Nanobody mutations against a bacterial lipoyl-binding domain-containing protein

Target sequence: MLIEVKVPELTEGVTEATLLGWNKKKGDRVAEGENLTDLETTKVVVEVVAPAAGTLVEILKEEGNEVGEGDVIARIETDA

Starting nanobody (VHH): EVQLVESGGGTVQPGGSLRLSCEVSGTIFKIKRMGWDRQAPGKQRELVATINSKGQTKYADSVKGRFAISRDKDKNTVYLEMNNLKPEDTAVYYCDVVYRSRSTGRVVRSWGQGTQVTVSS

Structure prediction before any mutation:
Amino acid sequence: MLIEVKVPELTEGVTEATLLGWNKKKGDRVAEGENLTDLETTKVVVEVVAPAAGTLVEILKEEGNEVGEGDVIARIETDA
Amino acid sequence: EVQLVESGGGTVQPGGSLRLSCEVSGTIFKIKRMGWDRQAPGKQRELVATINSKGQTKYADSVKGRFAISRDKDKNTVYLEMNNLKPEDTAVYYCDVVYRSRSTGRVVRSWGQGTQVTVSS
Repeated sequence: MLIEVKVPELTEGVTEATLLGWNKKKGDRVAEGENLTDLETTKVVVEVVAPAAGTLVEILKEEGNEVGEGDVIARIETDA
Repeated sequence: EVQLVESGGGTVQPGGSLRLSCEVSGTIFKIKRMGWDRQAPGKQRELVATINSKGQTKYADSVKGRFAISRDKDKNTVYLEMNNLKPEDTAVYYCDVVYRSRSTGRVVRSWGQGTQVTVSS
């Protein structure tokens, strides 16, 4: 099953974040809760984690790209 | 523990140049990006320039064309070349780094102690 990795809820008053780079690459296996990337906002660094175990099959945003809450930034093919 | 050692600040006349440097050391797994902030008296700290792991740079509009950020590929050192300095550039300049900590495994942002830059006639 293909699932989307989305930018999580950011802190109040923050609408944008900068992607700091990926800790995994296309084709890597990932575990549920595993850190995939980090986003820098004006206030804090926000962690993006895998919502389920599987294979990271697509990366839609790269280091340096600006992203907003709810944006799809990657896709995982789950084992189920 | 991360240490940031800034140098190169001082007093110059308008139109002058300064080069700031910052050496980053400590329990670092991976540096995500390096940068410089500044804070003038009575103002909020503002991001001046950043350089990421790919060498991509970003600048505040107020310094574009006058400032250049760079890093030493052999060290964890970042530089800020400041040209055509104006009185409004007067501020404390802070080295800042976003890195993955070896000790915690988390990505955090840290700042140095700051170096004073004063542009006065």

The site on this lipoyl-binding domain-containing protein spanned strands and loops. It included the acidic Asp38, Glu40, Glu47, Glu63 and Glu66, the hydrophobic Leu20 and Val45, and polar residues such as Thr18, Asn23 and Asn35. Every structure and binding change below came from a computational model, and none was measured.

Nanobody numbering is sequential, not an antibody scheme. In the starting model, Lys32 of CDR1 hydrogen-bonded to target Asn23, while CDR2 gathered around target Glu63 and Gly64. The nanobody's Arg33 and Arg109 formed salt bridges with target Glu40, and its Arg100 with target Asp38. Its Val107 rested against target Asp38 and Val45. Each variant was built on the best design so far, which I call the template.

1. Carrying Val98 to Ile and Val107 to Pro, both in CDR3, the modelled complex appeared more stable than the starting one. Val98 had only grazed target Leu20, Glu40 and Val45, whereas the longer Ile packed against all three. Pro107 kept the contacts with target Asp38 and Val45 and added Glu47. Elsewhere in the nanobody, Arg100 gained a salt bridge to target Glu47, Arg33 settled against target Leu20 and Lys32 bonded to the backbone of target Gly21, though Arg109 lost its salt bridge. A snugger fit probably helped, but the two mutations shared the credit. This became the template.

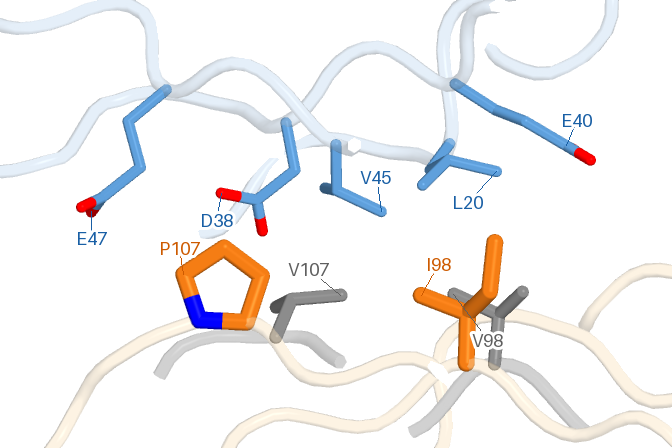
Val98 to Ile and Val107 to Pro beside target Leu20, Asp38, Glu40, Val45 and Glu47, with old side chains gray, new ones orange and target residues blue. Each close-up shows one of several predicted models, with close polar atoms joined by dashes; the discussion ignores those that don't recur across predictions.

2. If I had to sum up the prediction for Arg33 to Glu, Asn52 to Leu and Arg109 to Asp, it'd be "much worse". Arg33 had lain on target Leu20 and paired with Glu40, Asn52 had touched target Glu63, and Arg109 had been at the fringe. The variant could not be placed with confidence, so its contacts were unknown. Two positive-to-negative swaps near target Glu40 plausibly caused repulsion.

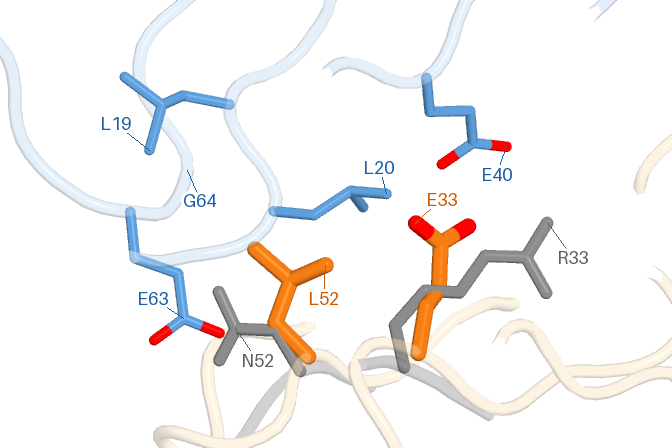
Arg33 to Glu and Asn52 to Leu, overlaid on the template's pose, near target Leu20, Glu40 and Glu63.

3. The computed outcome of Arg100 to Asp with Arg106 to Tyr was a strongly destabilized complex. Arg100 had packed on target Asn35 and bridged Asp38 and Glu47, and Arg106 had also paired with target Glu47. No reliable pose emerged. Neither replacement can form those salt bridges, and Asp would bring another negative charge to an acidic patch.

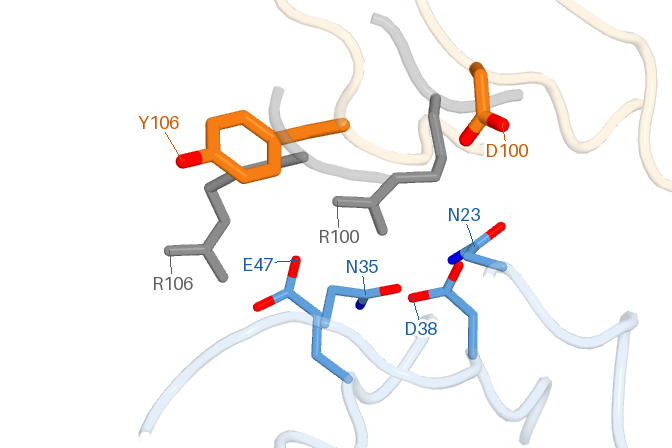
Arg100 to Asp and Arg106 to Tyr with target Asn35, Asp38 and Glu47.

4. Versus the template, Arg100 to Tyr with Arg109 to Thr was predicted to bind far worse. Again there was no trustworthy pose. Arg109 had only brushed target Glu40 and Thr42, so I suspect position 100 mattered more: Tyr can pack and hydrogen-bond, but has no positive charge to offer target Asp38 and Glu47.

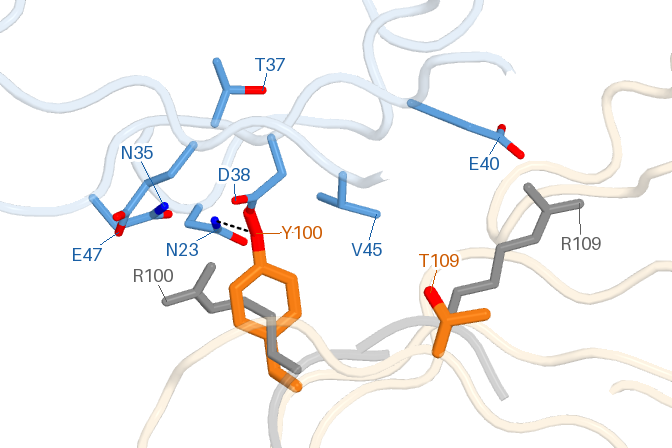
Arg100 to Tyr and Arg109 to Thr with target Asp38, Glu40, Val45 and Glu47.

5. The expected effect on affinity of Lys30 to Glu with Arg100 to Lys was detrimental. In CDR1, Glu30 lost the hydrogen bond that Lys had donated to the backbone of target Trp22. Lys100 bonded to target Asn23, giving up the packing and both salt bridges Arg had made. The nanobody's Lys32 also lost its bonds to target Gly21, Asn23 and Asp38. Charge alone did not seem to preserve the contacts at 100, perhaps because Arg's broad guanidinium group spans two carboxylates more easily.

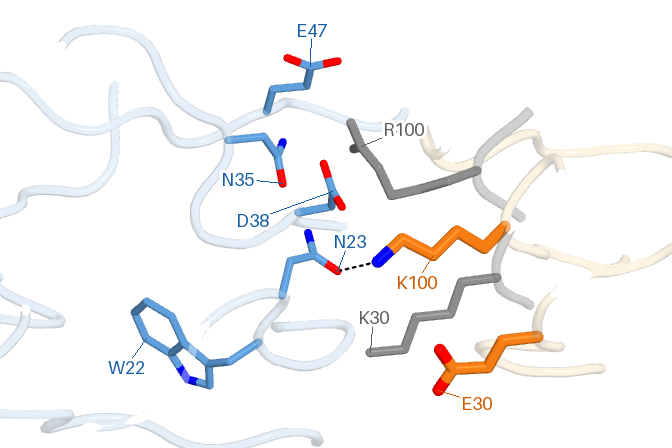
Lys30 to Glu and Arg100 to Lys with target Trp22, Asn23, Asp38 and Glu47.

6. With Phe29 to Ser, Lys32 to Gln and Thr104 to Leu, the modelled complex appeared more stable than the template's. Positions 29 and 104 made no lasting target contact before or after. Gln32 stayed against target Leu20 and replaced the Lys salt bridge to Asp38 with a hydrogen bond, dropping the bonds to Gly21 and Asn23. The nanobody's Arg106 lost its salt bridge too. These contacts did not explain the gain, and no mutation was isolated. All three went into the new template.

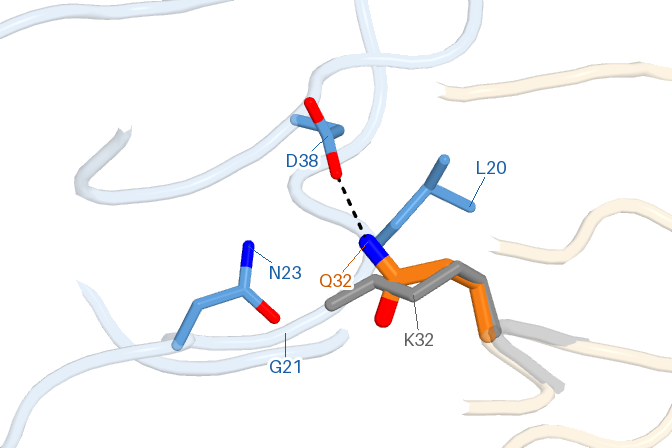
Lys32 to Gln with target Leu20, Gly21, Asn23 and Asp38.

7. Summed up briefly, the prediction for Asn52 to Val with Arg100 to Phe was "far worse". The model found no convincing placement. Asn52 had packed on target Glu63, and Arg100 had paired with target Asp38 and Glu47. Both replacements were nonpolar, and a Phe ring would be a poor partner for carboxylates that need water or hydrogen-bond donors.

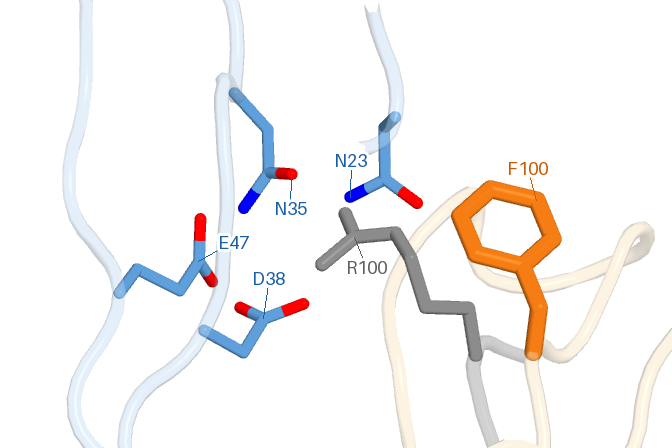
Arg100 to Phe with target Asn23, Asn35, Asp38 and Glu47.

8. The outcome of Asn52 to Val with Arg100 to Tyr was a large predicted loss of complex stability. This differed from variant 7 only by a hydroxyl, which did not restore a dependable pose. A neutral donor was probably no substitute for Arg's two salt bridges, although Val52 could have contributed both times.

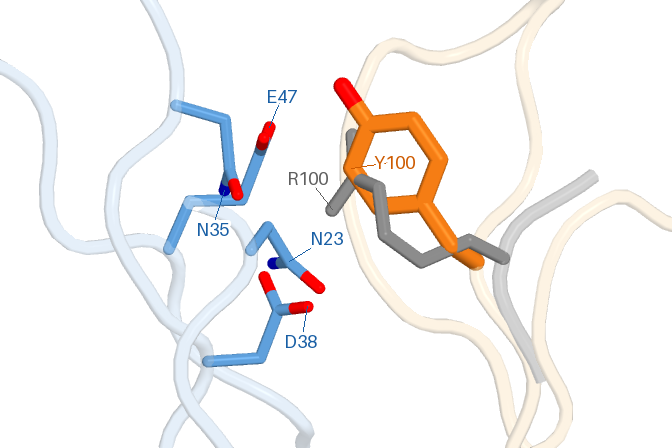
Arg100 to Tyr, overlaid on the template's pose, with target Asn35, Asp38 and Glu47.

9. Against the template, Arg33 to Thr with Arg100 to Ser was expected to bind much worse, and its pose was uncertain. The two arginines had supplied salt bridges to target Glu40, Asp38 and Glu47, along with packing on Leu20 and Asn35. Short hydroxyl side chains likely lacked both the reach and the charge to replace them.

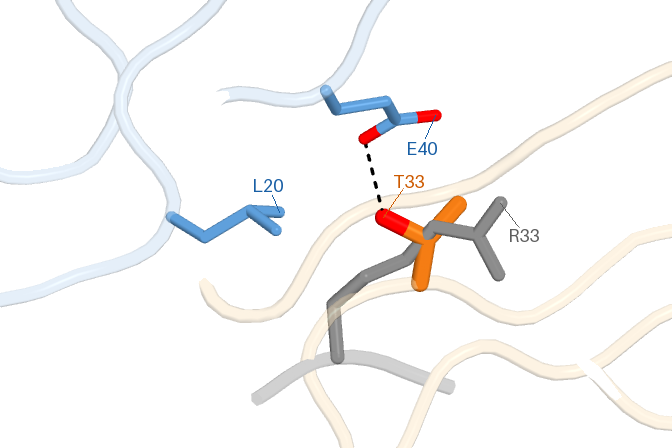
Arg33 to Thr with target Leu20 and Glu40.

10. For Ile98 to Val with Pro107 to Gly, the predicted effect on affinity was detrimental. Val98 still packed on target Leu20 and Val45, but no longer on Glu40. Gly107 made a backbone hydrogen bond to target Asp38 while losing all of Pro's packing. The nanobody also lost the contact of Arg33 with target Leu20 and the bridge from Arg100 to target Glu47, both gained in variant 1. That suggested filling this space helped position the arginines, and Gly may also have loosened the loop.

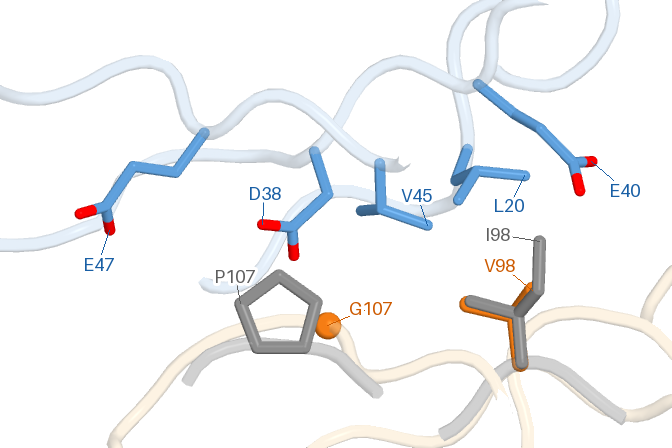
Ile98 to Val and Pro107 to Gly with target Leu20, Asp38, Glu40, Val45 and Glu47.

11. Carrying Asn52 to Val and Ser53 to Asp in CDR2, the modelled complex appeared far less stable than the template's. Val52 packed on target Glu63 as Asn had. Asp53 kept the backbone hydrogen bond to that glutamate, but traded Ser's side-chain bond for a negative charge close beside it. Repulsion was the likeliest problem, and the nanobody's Arg100 also slipped off target Asn35. New bonds from Lys54 to target Glu63 and from Lys58 to target Glu66 did not compensate.

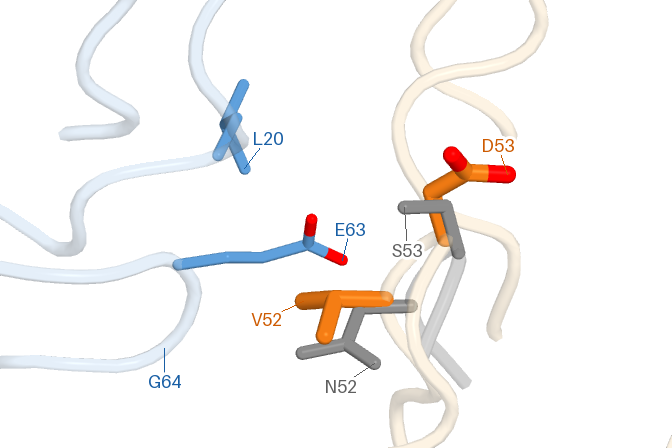
Asn52 to Val and Ser53 to Asp with target Leu20, Glu63 and Gly64.

12. My short summary of the prediction for Arg33 to Tyr, Lys58 to Phe and Arg100 to His would be "much worse". No binding arrangement was credible. Lys58 had only skimmed target Thr18, Gly64 and Glu66, so losing the salt bridges of both arginines seemed the larger cost. His is shorter than Arg and mostly uncharged at neutral pH.

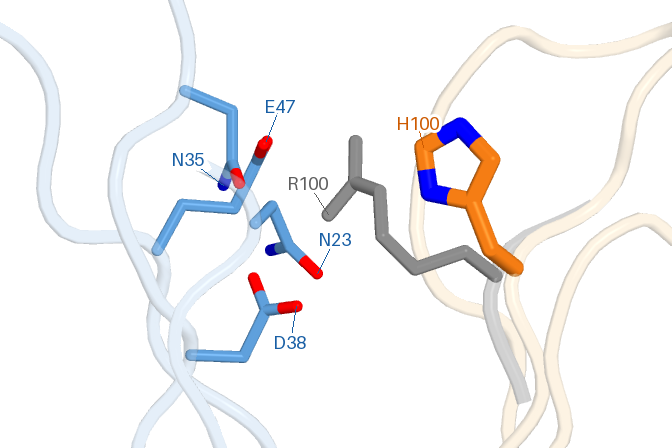
Arg100 to His, overlaid on the template's pose, with target Asn35, Asp38 and Glu47.

13. The computed outcome of Ile98 to Phe, on its own, was a severely destabilized complex. Ile had fitted against target Leu20, Glu40 and Val45, whereas the Phe variant had no well-defined pose. Since both are hydrophobic, I inferred a problem of size or shape, with the rigid ring too bulky for a space that suited Ile.

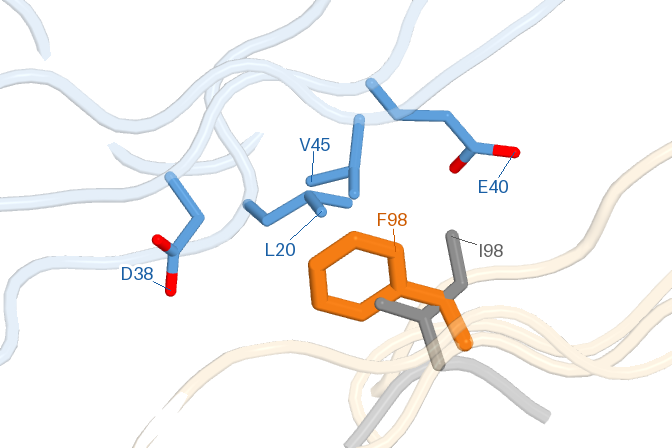
Ile98 to Phe with target Leu20, Asp38, Glu40 and Val45.

14. Versus the template, Ser53 to Thr was predicted to bind better. Thr kept both the backbone and side-chain hydrogen bonds to target Glu63 and also packed against it. Nearby, the nanobody's Lys58 gained a hydrogen bond to target Thr18. This single mutation probably worked by adding a methyl group while preserving the hydroxyl, and the variant became the template.

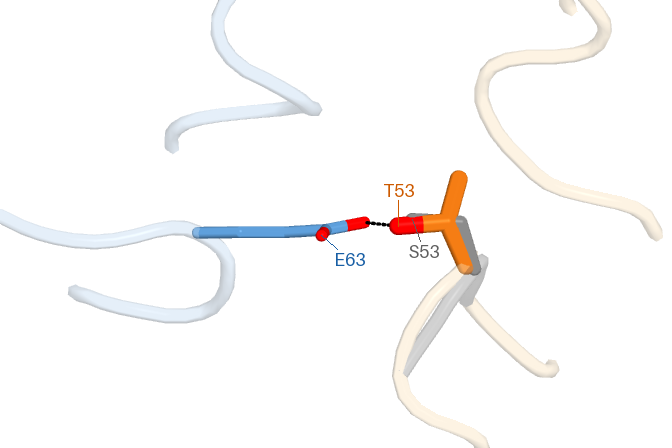
Ser53 to Thr with target Glu63.

15. The expected effect on affinity of Ile98 to Gln with Arg100 to Lys was strongly detrimental, and the pose was left unresolved. Gln put a polar amide where Ile had met target Leu20 and Val45. Lys100 had already failed to reproduce Arg's salt bridges in variant 5, so the packing and the charge pairing may have suffered together.

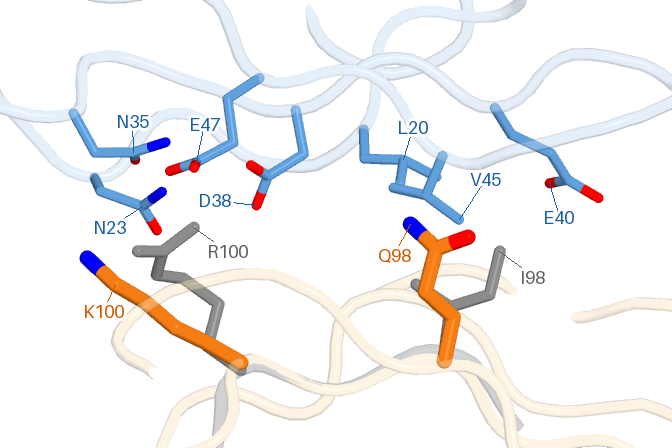
Ile98 to Gln and Arg100 to Lys, overlaid on the template's pose, with target Leu20, Asp38, Val45 and Glu47.

16. With Arg106 to Ser alone, the modelled complex appeared less stable than the template's. Both side chains made only glancing contact with target Glu47, so direct contacts did not explain the drop. Arg106 may have helped through longer-range attraction to the acidic surface, or by influencing the shape of CDR3.

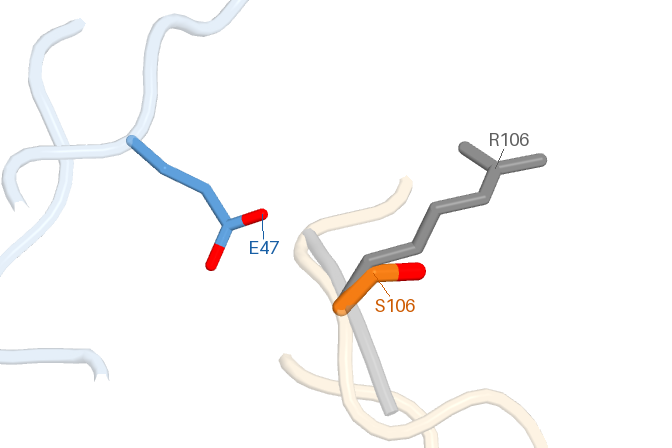
Arg106 to Ser with target Glu47.

17. In brief, the prediction for Arg33 to Met, Thr53 to Ile and Arg109 to Lys was "far worse". The model could not settle on a pose. Met might mimic Arg's packing on target Leu20 but cannot form its salt bridge to Glu40, and Ile lacks the hydroxyl that bonded to target Glu63. Those losses seemed more important than the conservative swap at the peripheral position 109.

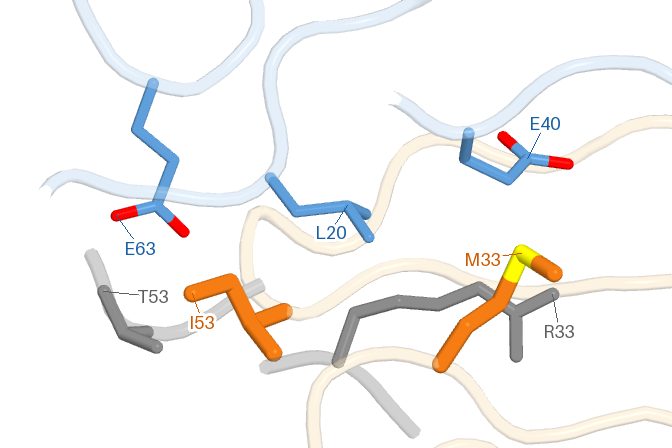
Arg33 to Met and Thr53 to Ile with target Leu20, Glu40 and Glu63.

18. The predicted outcome of Lys54 to Arg with Arg100 to Ser was a greatly destabilized complex. Arg54 did what Lys had done, packing on target Glu63 and bonding to its backbone. Ser100 had no persistent target contact. CDR1 loosened as well, with Lys30 losing its bonds to target Trp22 and Asn23, and Gln32 losing a bond to the target Gly21 backbone that it had regained in the template. Position 100 was the likelier cause.

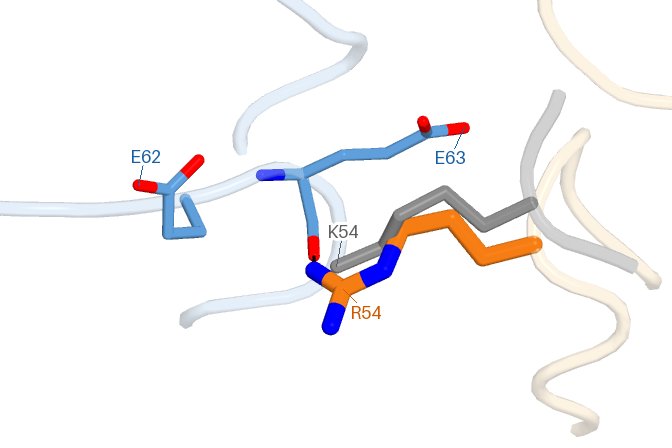
Lys54 to Arg with target Glu62 and Glu63.

The best design overall was variant 14, carrying Phe29 to Ser, Lys32 to Gln, Ser53 to Thr, Val98 to Ile, Thr104 to Leu and Val107 to Pro. It was predicted to bind far better than the starting nanobody, with moderate confidence in the modelled interface.

Final sequence: EVQLVESGGGTVQPGGSLRLSCEVSGTISKIQRMGWDRQAPGKQRELVATINTKGQTKYADSVKGRFAISRDKDKNTVYLEMNNLKPEDTAVYYCDVIYRSRSLGRPVRSWGQGTQVTVSS

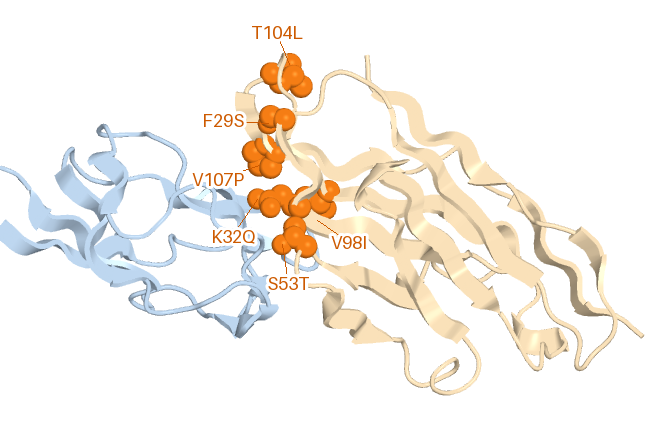
The final complex, with the target pale blue, the nanobody pale orange and side chains that differ from the start as orange spheres.

So what does this target want? The predictions favor Arg at nanobody position 100, bridging target Asp38 and Glu47, and Arg at 33, pairing with target Glu40 while lying on Leu20. Every variant replacing either one lost ground, though all carried other mutations too. Arg106 was also worth keeping despite its marginal contact.

For packing, the predictions favor a mid-sized aliphatic side chain at 98, with Ile against target Leu20 and Val45, together with Pro at 107. Position 53 did best with a small hydroxyl side chain facing target Glu63, Thr ahead of Ser. In the best model, hydrogen bonds from the nanobody's Lys30, Gln32, Lys54 and Lys58 completed the interface.

The predictions argue against adding negative charge beside the target's carboxylates, replacing the salt-bridging arginines (even with Lys at 100), putting a bulky ring at 98, or shrinking 98 and 107 together.